# Fitting a helical minibinder to a DUF2442 domain

How can a binder cover an oily patch without stranding the charges around it? This site on a bacterial DUF2442 domain-containing protein posed that problem, with aromatic rings lying among acidic side chains on a surface made largely of loops. Burying a ring is usually favorable, but a charged group pulled out of water needs a new partner.

Target sequence: MYWDVKTVKPLPDFRIYVEIEDGRKGIFDLKPYLDHGVFRELRDVHYFNRVGIVFGAITWPNEQDIAPETLLSEMLPVESTTPNPAPRCPPVMLTAEIVSARSSPAS

Starting binder sequence: GPELSPEELRRMFDRRKRDIERVMEMFREYLKDPGRRPLTPKEKRLMIRAIRAMLRMLKAIAGRPELYREMLELLREFLEIYNEALRSQ

Here is the predicted structure of the unmutated complex.
């Protein structure tokens, strides 16, 4: 039941590194989605890199999000404790300054 | 393992509560402005996301009565702000 995302970090080639609150870690590949609907905006690498977390869900600034069930069923598990720690998980920039990011790496 | 200890669950709960409180404060400030613009669809969806996030947390903490009561009170307060924001549209 604890499928809230704790950490998200953008990776090259339209992938994201993800840590779940329950300790699961994985890599999710966005490429299968880049030709579909609102996800086409993610093809811009600079925009893709603005991925964040809103209330435990992976979310981009124009509200593309990944359903938790999809994330968990499709991410490739990472068993190592050495996922290259990305330098940061930037806060999600919303028009109304709404940020779920506080002191944690979540936005 | 993958189960959260009581302390880890409490920390996750506190993080969610702080995030919700931040969103409530933003909308309280919005409601104070008599010349405020209408809410954007994105802002309305954020409020709905917050409500859904609290409902998910309530399910996760159903076995912890003290946490459940705290989140339910937060949800009640949030719904008051949500309803006021909608009436002002």
């Amino acid at each position: 039941m604890y499928w809230d995302v704790k950490t998200v970090k953008p990776l090259p080639d339209f992938r994201i590194y993800v840590e779940i609150e329950d300790g699961r870690k994985g890599i999710f590949d966005l490429k299968p989605y880049l030709d579909h609907g609102v996800f086409r905006e993610l093809r811009d690498v600079h925009y893709f890199n603005r991925v964040g977390i809103v209330f435990g869900a992976i979310t981009w600034p124009n509200e593309q999000d990944i359903a938790p069930e999809t994330l968990l069923s499709e991410m490739l598990p990472v068993e190592s404790t050495t996922p290259n720690p990305a330098p940061r998980c930037p806060p999600v920039m919303l028009t109304a300054e709404i940020v779920s990011a506080r002191s944690s790496p979540a936005s | 393992g993958p189960e959260l200890s009581p302390e880890e669950l409490r920390r996750m709960f506190d993080r969610r509560k702080r995030d919700i409180e931040r969103v409530m404060e933003m909308f309280r400030e919005y409601l104070k402005d008599p010349g405020r613009r209408p809410l954007t669809p994105k802002e309305k969806r954020l409020m709905i996301r917050a409500i859904r996030a609290m409902l998910r947390m309530l399910k996760a903490i159903a076995g912890r009565p003290e946490l459940y009561r705290e989140m339910l009170e937060l949800l009640r307060e949030f719904l008051e702000i949500y309803n006021e924001a909608l009436r002002s549209q």

All structures and outcomes here were computed, not measured.

The 89-residue minibinder met the target through an opening loop and two helices. Both helices touched target Phe55, while binder arginines paired with target Asp4, Glu21, Glu63 and Asp65. Each mutant was made from the running best, initially this starting design, and compared with it.

## 1. Met26Glu

The Met26Glu mutant's predicted binding was on par with that of the running best, which stayed in place. In the binder's first helix, Met26 had rested against target Ile98, whereas glutamate found no lasting partner. The binder shifted and its Lys42 reached target Ala101, so the methionine contact seemed dispensable.

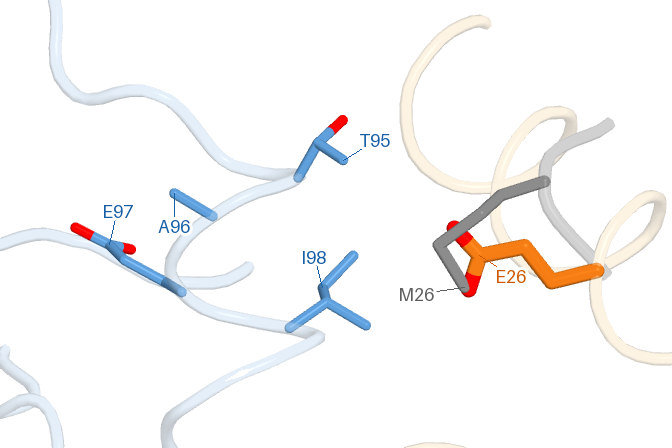
Met26Glu near target Thr95, Ala96, Glu97 and Ile98, with the old side chain gray, the new one orange and the target's residues blue. Only one of the repeated predictions is pictured each time, with dashes for its possible hydrogen bonds; some don't hold up in repeat predictions, and the text doesn't count them.

## 2. Arg15Lys and Arg49Lys

For predicted binding, Arg15Lys with Arg49Lys was neutral, and the pair was not kept. Binder position 15 lost its salt bridge to target Glu21. In the second helix, Arg49 had touched target Phe55, hydrogen-bonded to the Glu63 backbone and paired with Asp65, but lysine only grazed that area. The binder moved, bringing its Arg56 against target Pro68, which may have offset the losses.

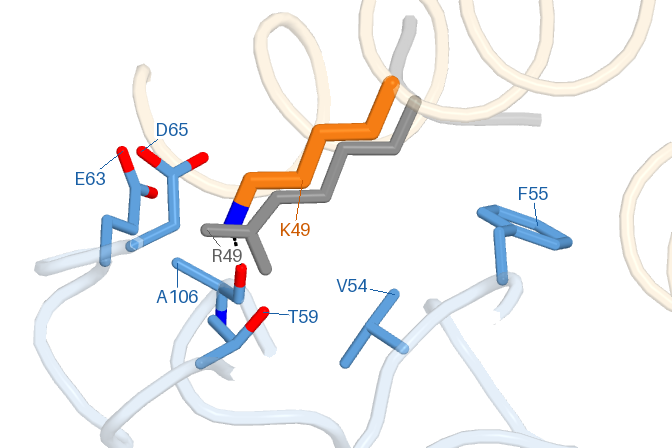
Arg49Lys with target Phe55, Thr59, Glu63 and Asp65.

## 3. Ala53Ile

Ala53Ile appeared to impair predicted binding and was dropped. Ala53, in the binder's second helix, had sat directly against target Phe55. The mutant could not be placed reliably on the target, so its contacts were unknown, but a branched isoleucine may have been too bulky for a space that suited a methyl group.

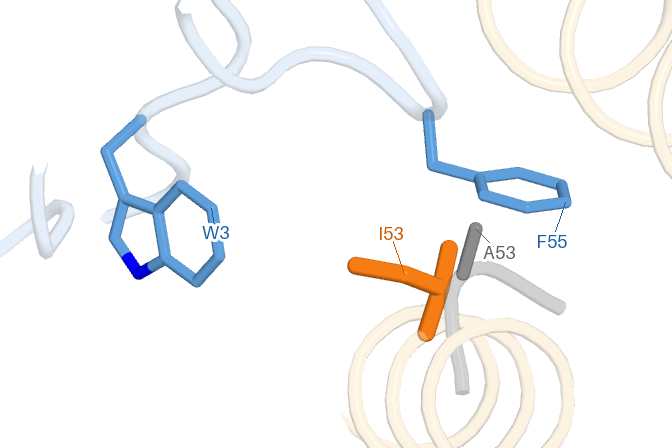
Ala53Ile with target Trp3 and Phe55.

## 4. Asp19Lys

With Asp19Lys, modelled binding was weaker than that of the running best, so aspartate stayed. It had touched target Phe55 from the first helix, and the mutant had no dependable binding arrangement. That contact alone did not explain the preference for an acid, though lysine might have repelled the binder's nearby Arg15 and Arg16.

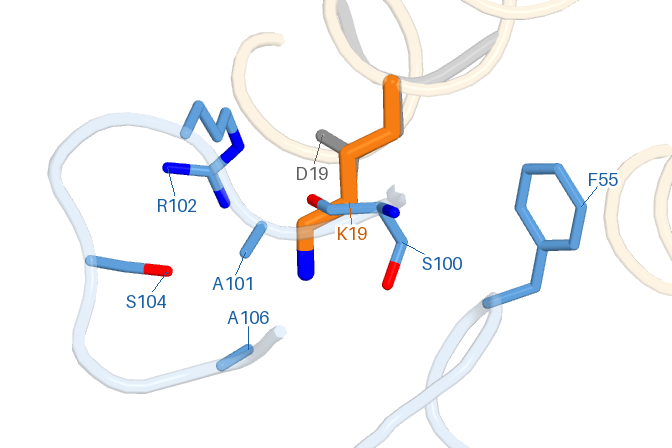
Asp19Lys laid onto the earlier design's pose, with target Phe55, Ala101 and Arg102.

## 5. Leu46Asn

Leu46Asn was neutral for computed binding and was not retained. From the binder's second helix, leucine had contacted target Phe55, Leu94 and Ile98, while the polar asparagine only brushed Val54 and Phe55. As the binder shifted, it lost contacts with target Glu63, but its Arg56 reached target Pro68 and the Phe55 backbone, perhaps compensating.

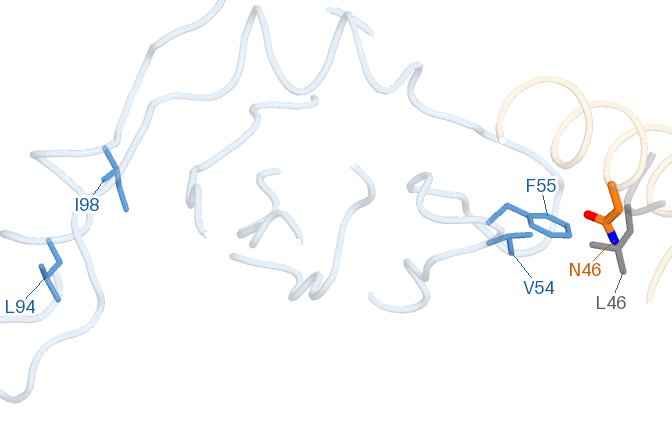
Leu46Asn with target Val54, Phe55, Leu94 and Ile98.

## 6. Leu46Tyr

Leu46Tyr appeared to have no real effect on predicted binding, and leucine stayed. The tyrosine lay against target Val54 and Phe55, giving up Leu94 and Ile98. In the shifted complex, binder Asp19 left target Phe55 and binder Arg15 added contact with target Glu21. The larger ring seemed merely to trade contacts.

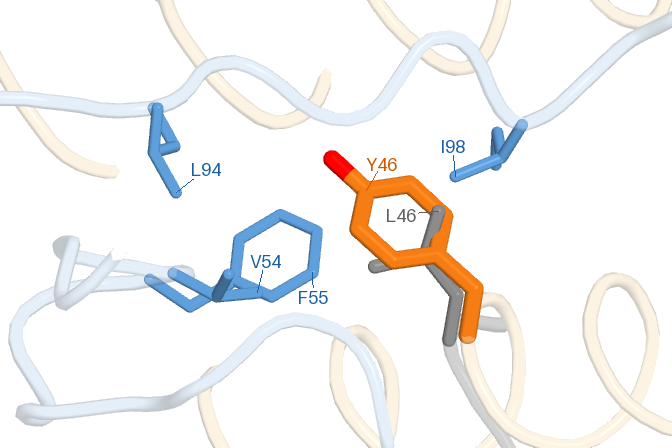
Leu46Tyr with target Val54, Phe55, Leu94 and Ile98.

## 7. Leu46Ile

The Leu46Ile mutant was predicted to bind about as well as the running best, which again stood. Isoleucine only skimmed target Phe55, while binder Arg49 gained a salt bridge to target Glu63 and binder Arg56 reached target Phe55 and Pro68. With polar, aromatic and branched replacements all tolerated, position 46 looked undemanding.

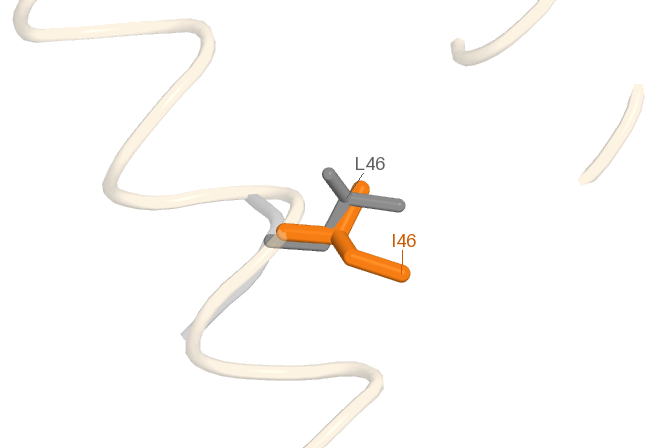
Leu46Ile, with the old binder laid onto the new pose.

## 8. Leu4Pro and Arg45Phe

For predicted binding, Leu4Pro with Arg45Phe was highly beneficial, and this mutant became the running best. In the binder's opening loop, leucine had touched target Asp22, whereas proline settled against Trp3. In the second helix, phenylalanine exchanged arginine's salt bridge with target Glu63 for packing against Asn62 and Glu63.

The binder also shifted. Its Glu8 met target Trp3, its Arg15 paired with target Asp4, and its Arg16 hydrogen-bonded to target Tyr2, although some contacts with target Glu63 and Ile98 disappeared. Proline often stacks well on tryptophan, which offered a plausible explanation, but neither replacement was tested alone, so neither could take the credit.

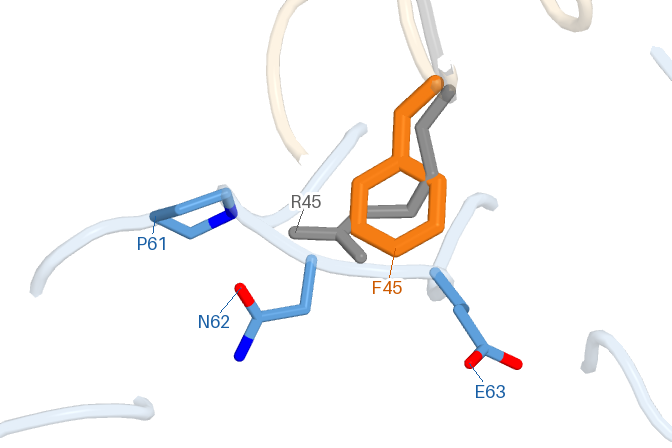
Arg45Phe with target Pro61, Asn62 and Glu63, the old binder laid onto the new pose.

## 9. Arg56Lys

Arg56Lys appeared to impair modelled binding severely and was discarded. From the second helix, arginine had spanned target Tyr2 and Pro68, but lysine kept only Tyr2. The binder moved, gaining a salt bridge to target Asp65 while losing one to Asp4, along with contacts to Phe55 and Asn62. Since the charge was unchanged, arginine's reach and flat tip probably mattered.

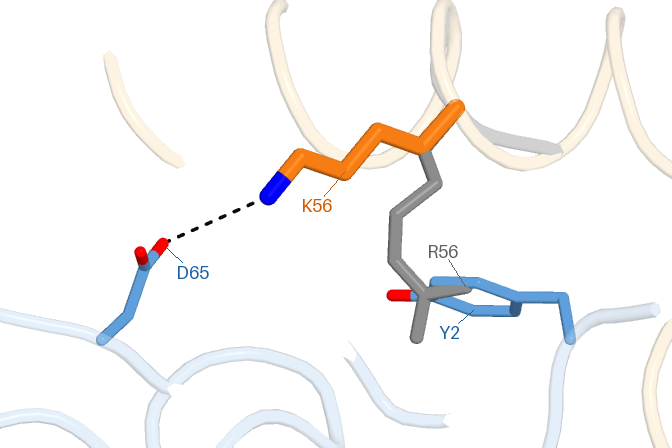
Arg56Lys with target Tyr2 and Asp65, the old binder laid onto the new pose.

## 10. Arg16Trp and Ile20Met

With Arg16Trp and Ile20Met, predicted binding was far weaker than that of the running best, and neither was kept. Both original first-helix residues had touched target Phe55. Binder Arg16 had also paired with target Asp4 and hydrogen-bonded to Tyr2 and the Phe55 backbone. No trustworthy complex emerged for the mutant. Uncharged tryptophan could not supply that salt bridge, though methionine may have contributed to the loss.

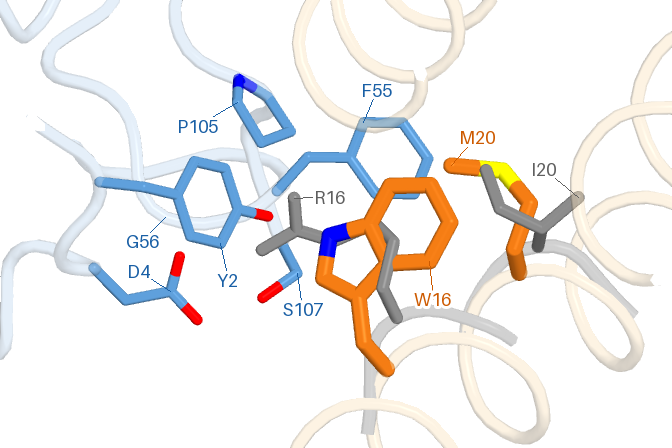
Arg16Trp and Ile20Met laid onto the earlier design's pose, with target Tyr2, Asp4, Phe55 and Gly56.

## 11. Met12Leu

Met12Leu was beneficial for computed binding and joined the running best. In the first helix, methionine had touched target Tyr2 and Trp3, while leucine touched only Trp3. The contacts alone did not explain the gain, but the less flexible leucine may have paid a smaller price for settling against the ring.

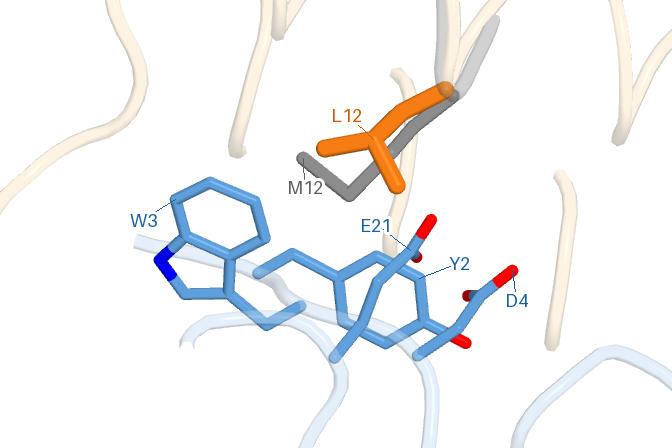
Met12Leu with target Tyr2, Trp3, Asp4 and Glu21.

## 12. Arg49Pro

Arg49Pro appeared to weaken predicted binding greatly, so arginine stayed. It had lain against target Phe55 and Thr59 and hydrogen-bonded to the backbone of Trp60, Asn62 and Gln64. Proline kept only the Phe55 contact, and binder Phe45 and Leu46 lost contacts too. Because lysine had been tolerated here in an earlier double mutant, proline's disruption of the helix may have mattered alongside the missing bonds.

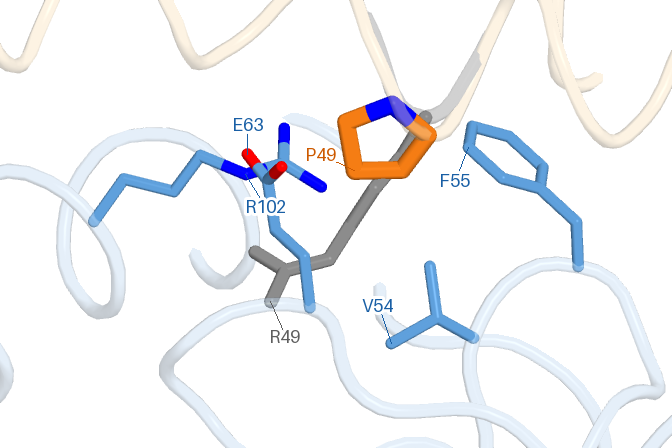
Arg49Pro with target Val54, Phe55, Glu63 and Arg102, the old binder laid onto the new pose.

## 13. Leu12Pro

The Leu12Pro mutant was expected to bind far more weakly than the running best and was set aside. Proline touched target Met1 instead of Trp3, and as the binder shifted, its Pro2, Pro4 and Glu8 all lost Trp3 too. Lacking a backbone amide hydrogen, proline may have distorted the first helix and displaced the whole cluster.

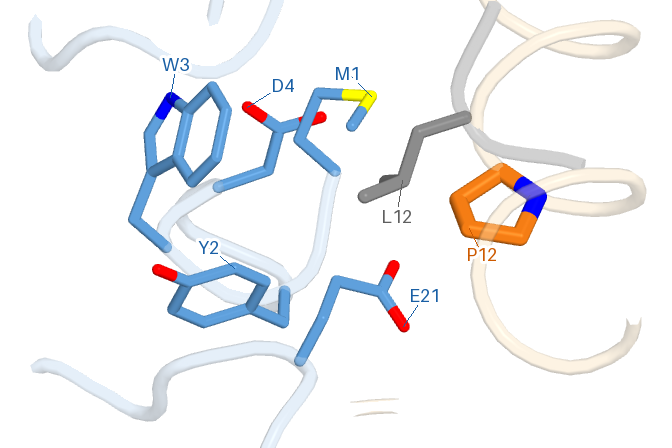
Leu12Pro with target Met1, Tyr2 and Trp3.

## 14. Leu12Arg

For modelled binding, Leu12Arg was strongly detrimental, and leucine remained. Arginine gave up target Trp3 and made only glancing contact with Tyr2, Glu21 and Asp22. The repositioned binder also lost the salt bridge from its Arg15 to target Asp4. Despite the nearby acids, this position seemed to need a nonpolar side chain.

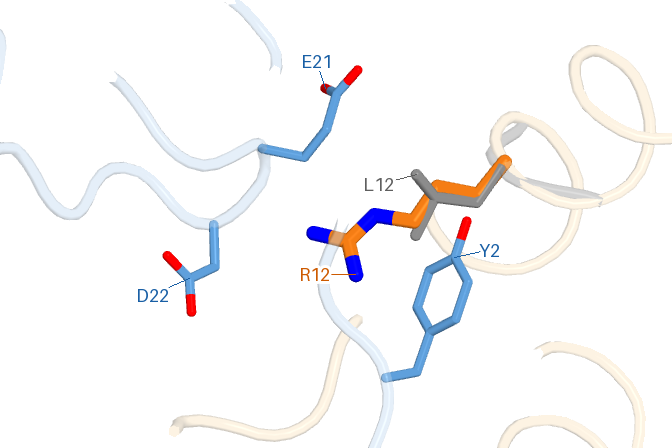
Leu12Arg with target Tyr2, Glu21 and Asp22, the old binder laid onto the new pose.

## 15. Arg16Gln

Arg16Gln appeared to impair predicted binding sharply and was rejected. Arginine had linked target Tyr2, Asp4 and Phe55, whereas the mutant could not be positioned with confidence. Glutamine can donate hydrogen bonds but is shorter and uncharged. Together with the earlier tryptophan-containing mutant, this suggested a need for arginine's charge and reach.

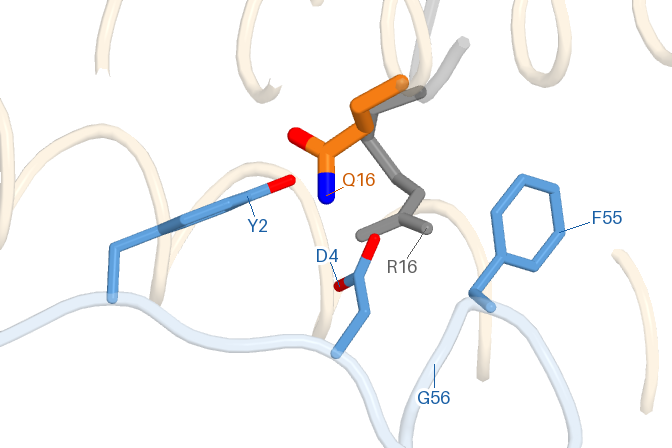
Arg16Gln with target Tyr2, Asp4, Phe55 and Gly56.

## 16. Lys42Glu

With Lys42Glu, predicted binding was stronger than that of the running best, and the replacement was kept. Lys42, in the binder's second helix, had held its positive charge near target Arg50. Glutamate only brushed target Pro61 and Asn62 and formed no salt bridge, so the gain probably came from relieving repulsion.

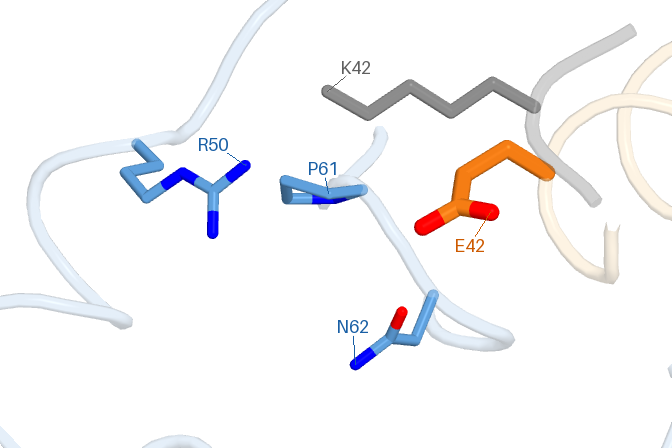
Lys42Glu with target Arg50, Pro61 and Asn62.

## What this target wanted from a binder

The overall best design carried Leu4Pro, Met12Leu, Lys42Glu and Arg45Phe. Its interface was confidently modelled, and its predicted binding was far better than the starting design's.

Final binder sequence: GPEPSPEELRRLFDRRKRDIERVMEMFREYLKDPGRRPLTPEEKFLMIRAIRAMLRMLKAIAGRPELYREMLELLREFLEIYNEALRSQ

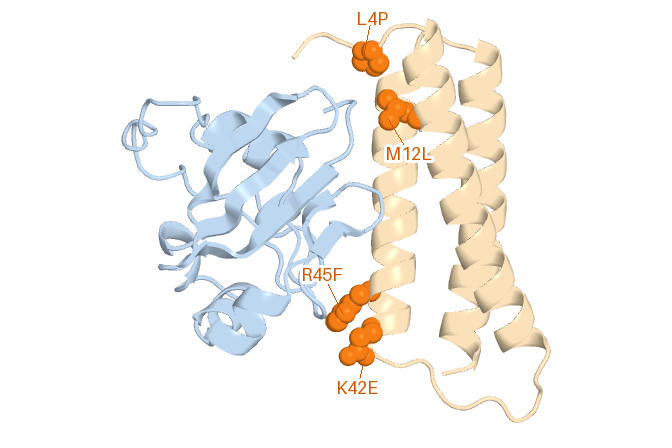
The whole final complex, with the target pale blue, the binder pale orange and the side chains that differ from the start as orange spheres.

The predictions favored close packing around two target rings. Trp3 was met by binder Pro4, Glu8 and Leu12, with position 12 preferring a nonpolar, helix-friendly residue. Phe55 was surrounded by both binder helices, including Asp19, Ile20, Val23, Ala50 and the small Ala53. Binder Pro4 and Phe45 were favored as a pair, while positions 26 and 46 tolerated the replacements tried in the starting design.

Around those rings, the predictions favored binder arginines: at 16 for target Asp4 and Phe55, at 56 for target Pro68 and, less conclusively, at 49 for the target loop from Trp60 to Asp65. They argued against proline at helical positions 12 and 49, extra bulk at 53, and positive charge at 12, 19 or 42. Even on this acid-rich site, a positive charge seemed useful only where its immediate neighbors suited it.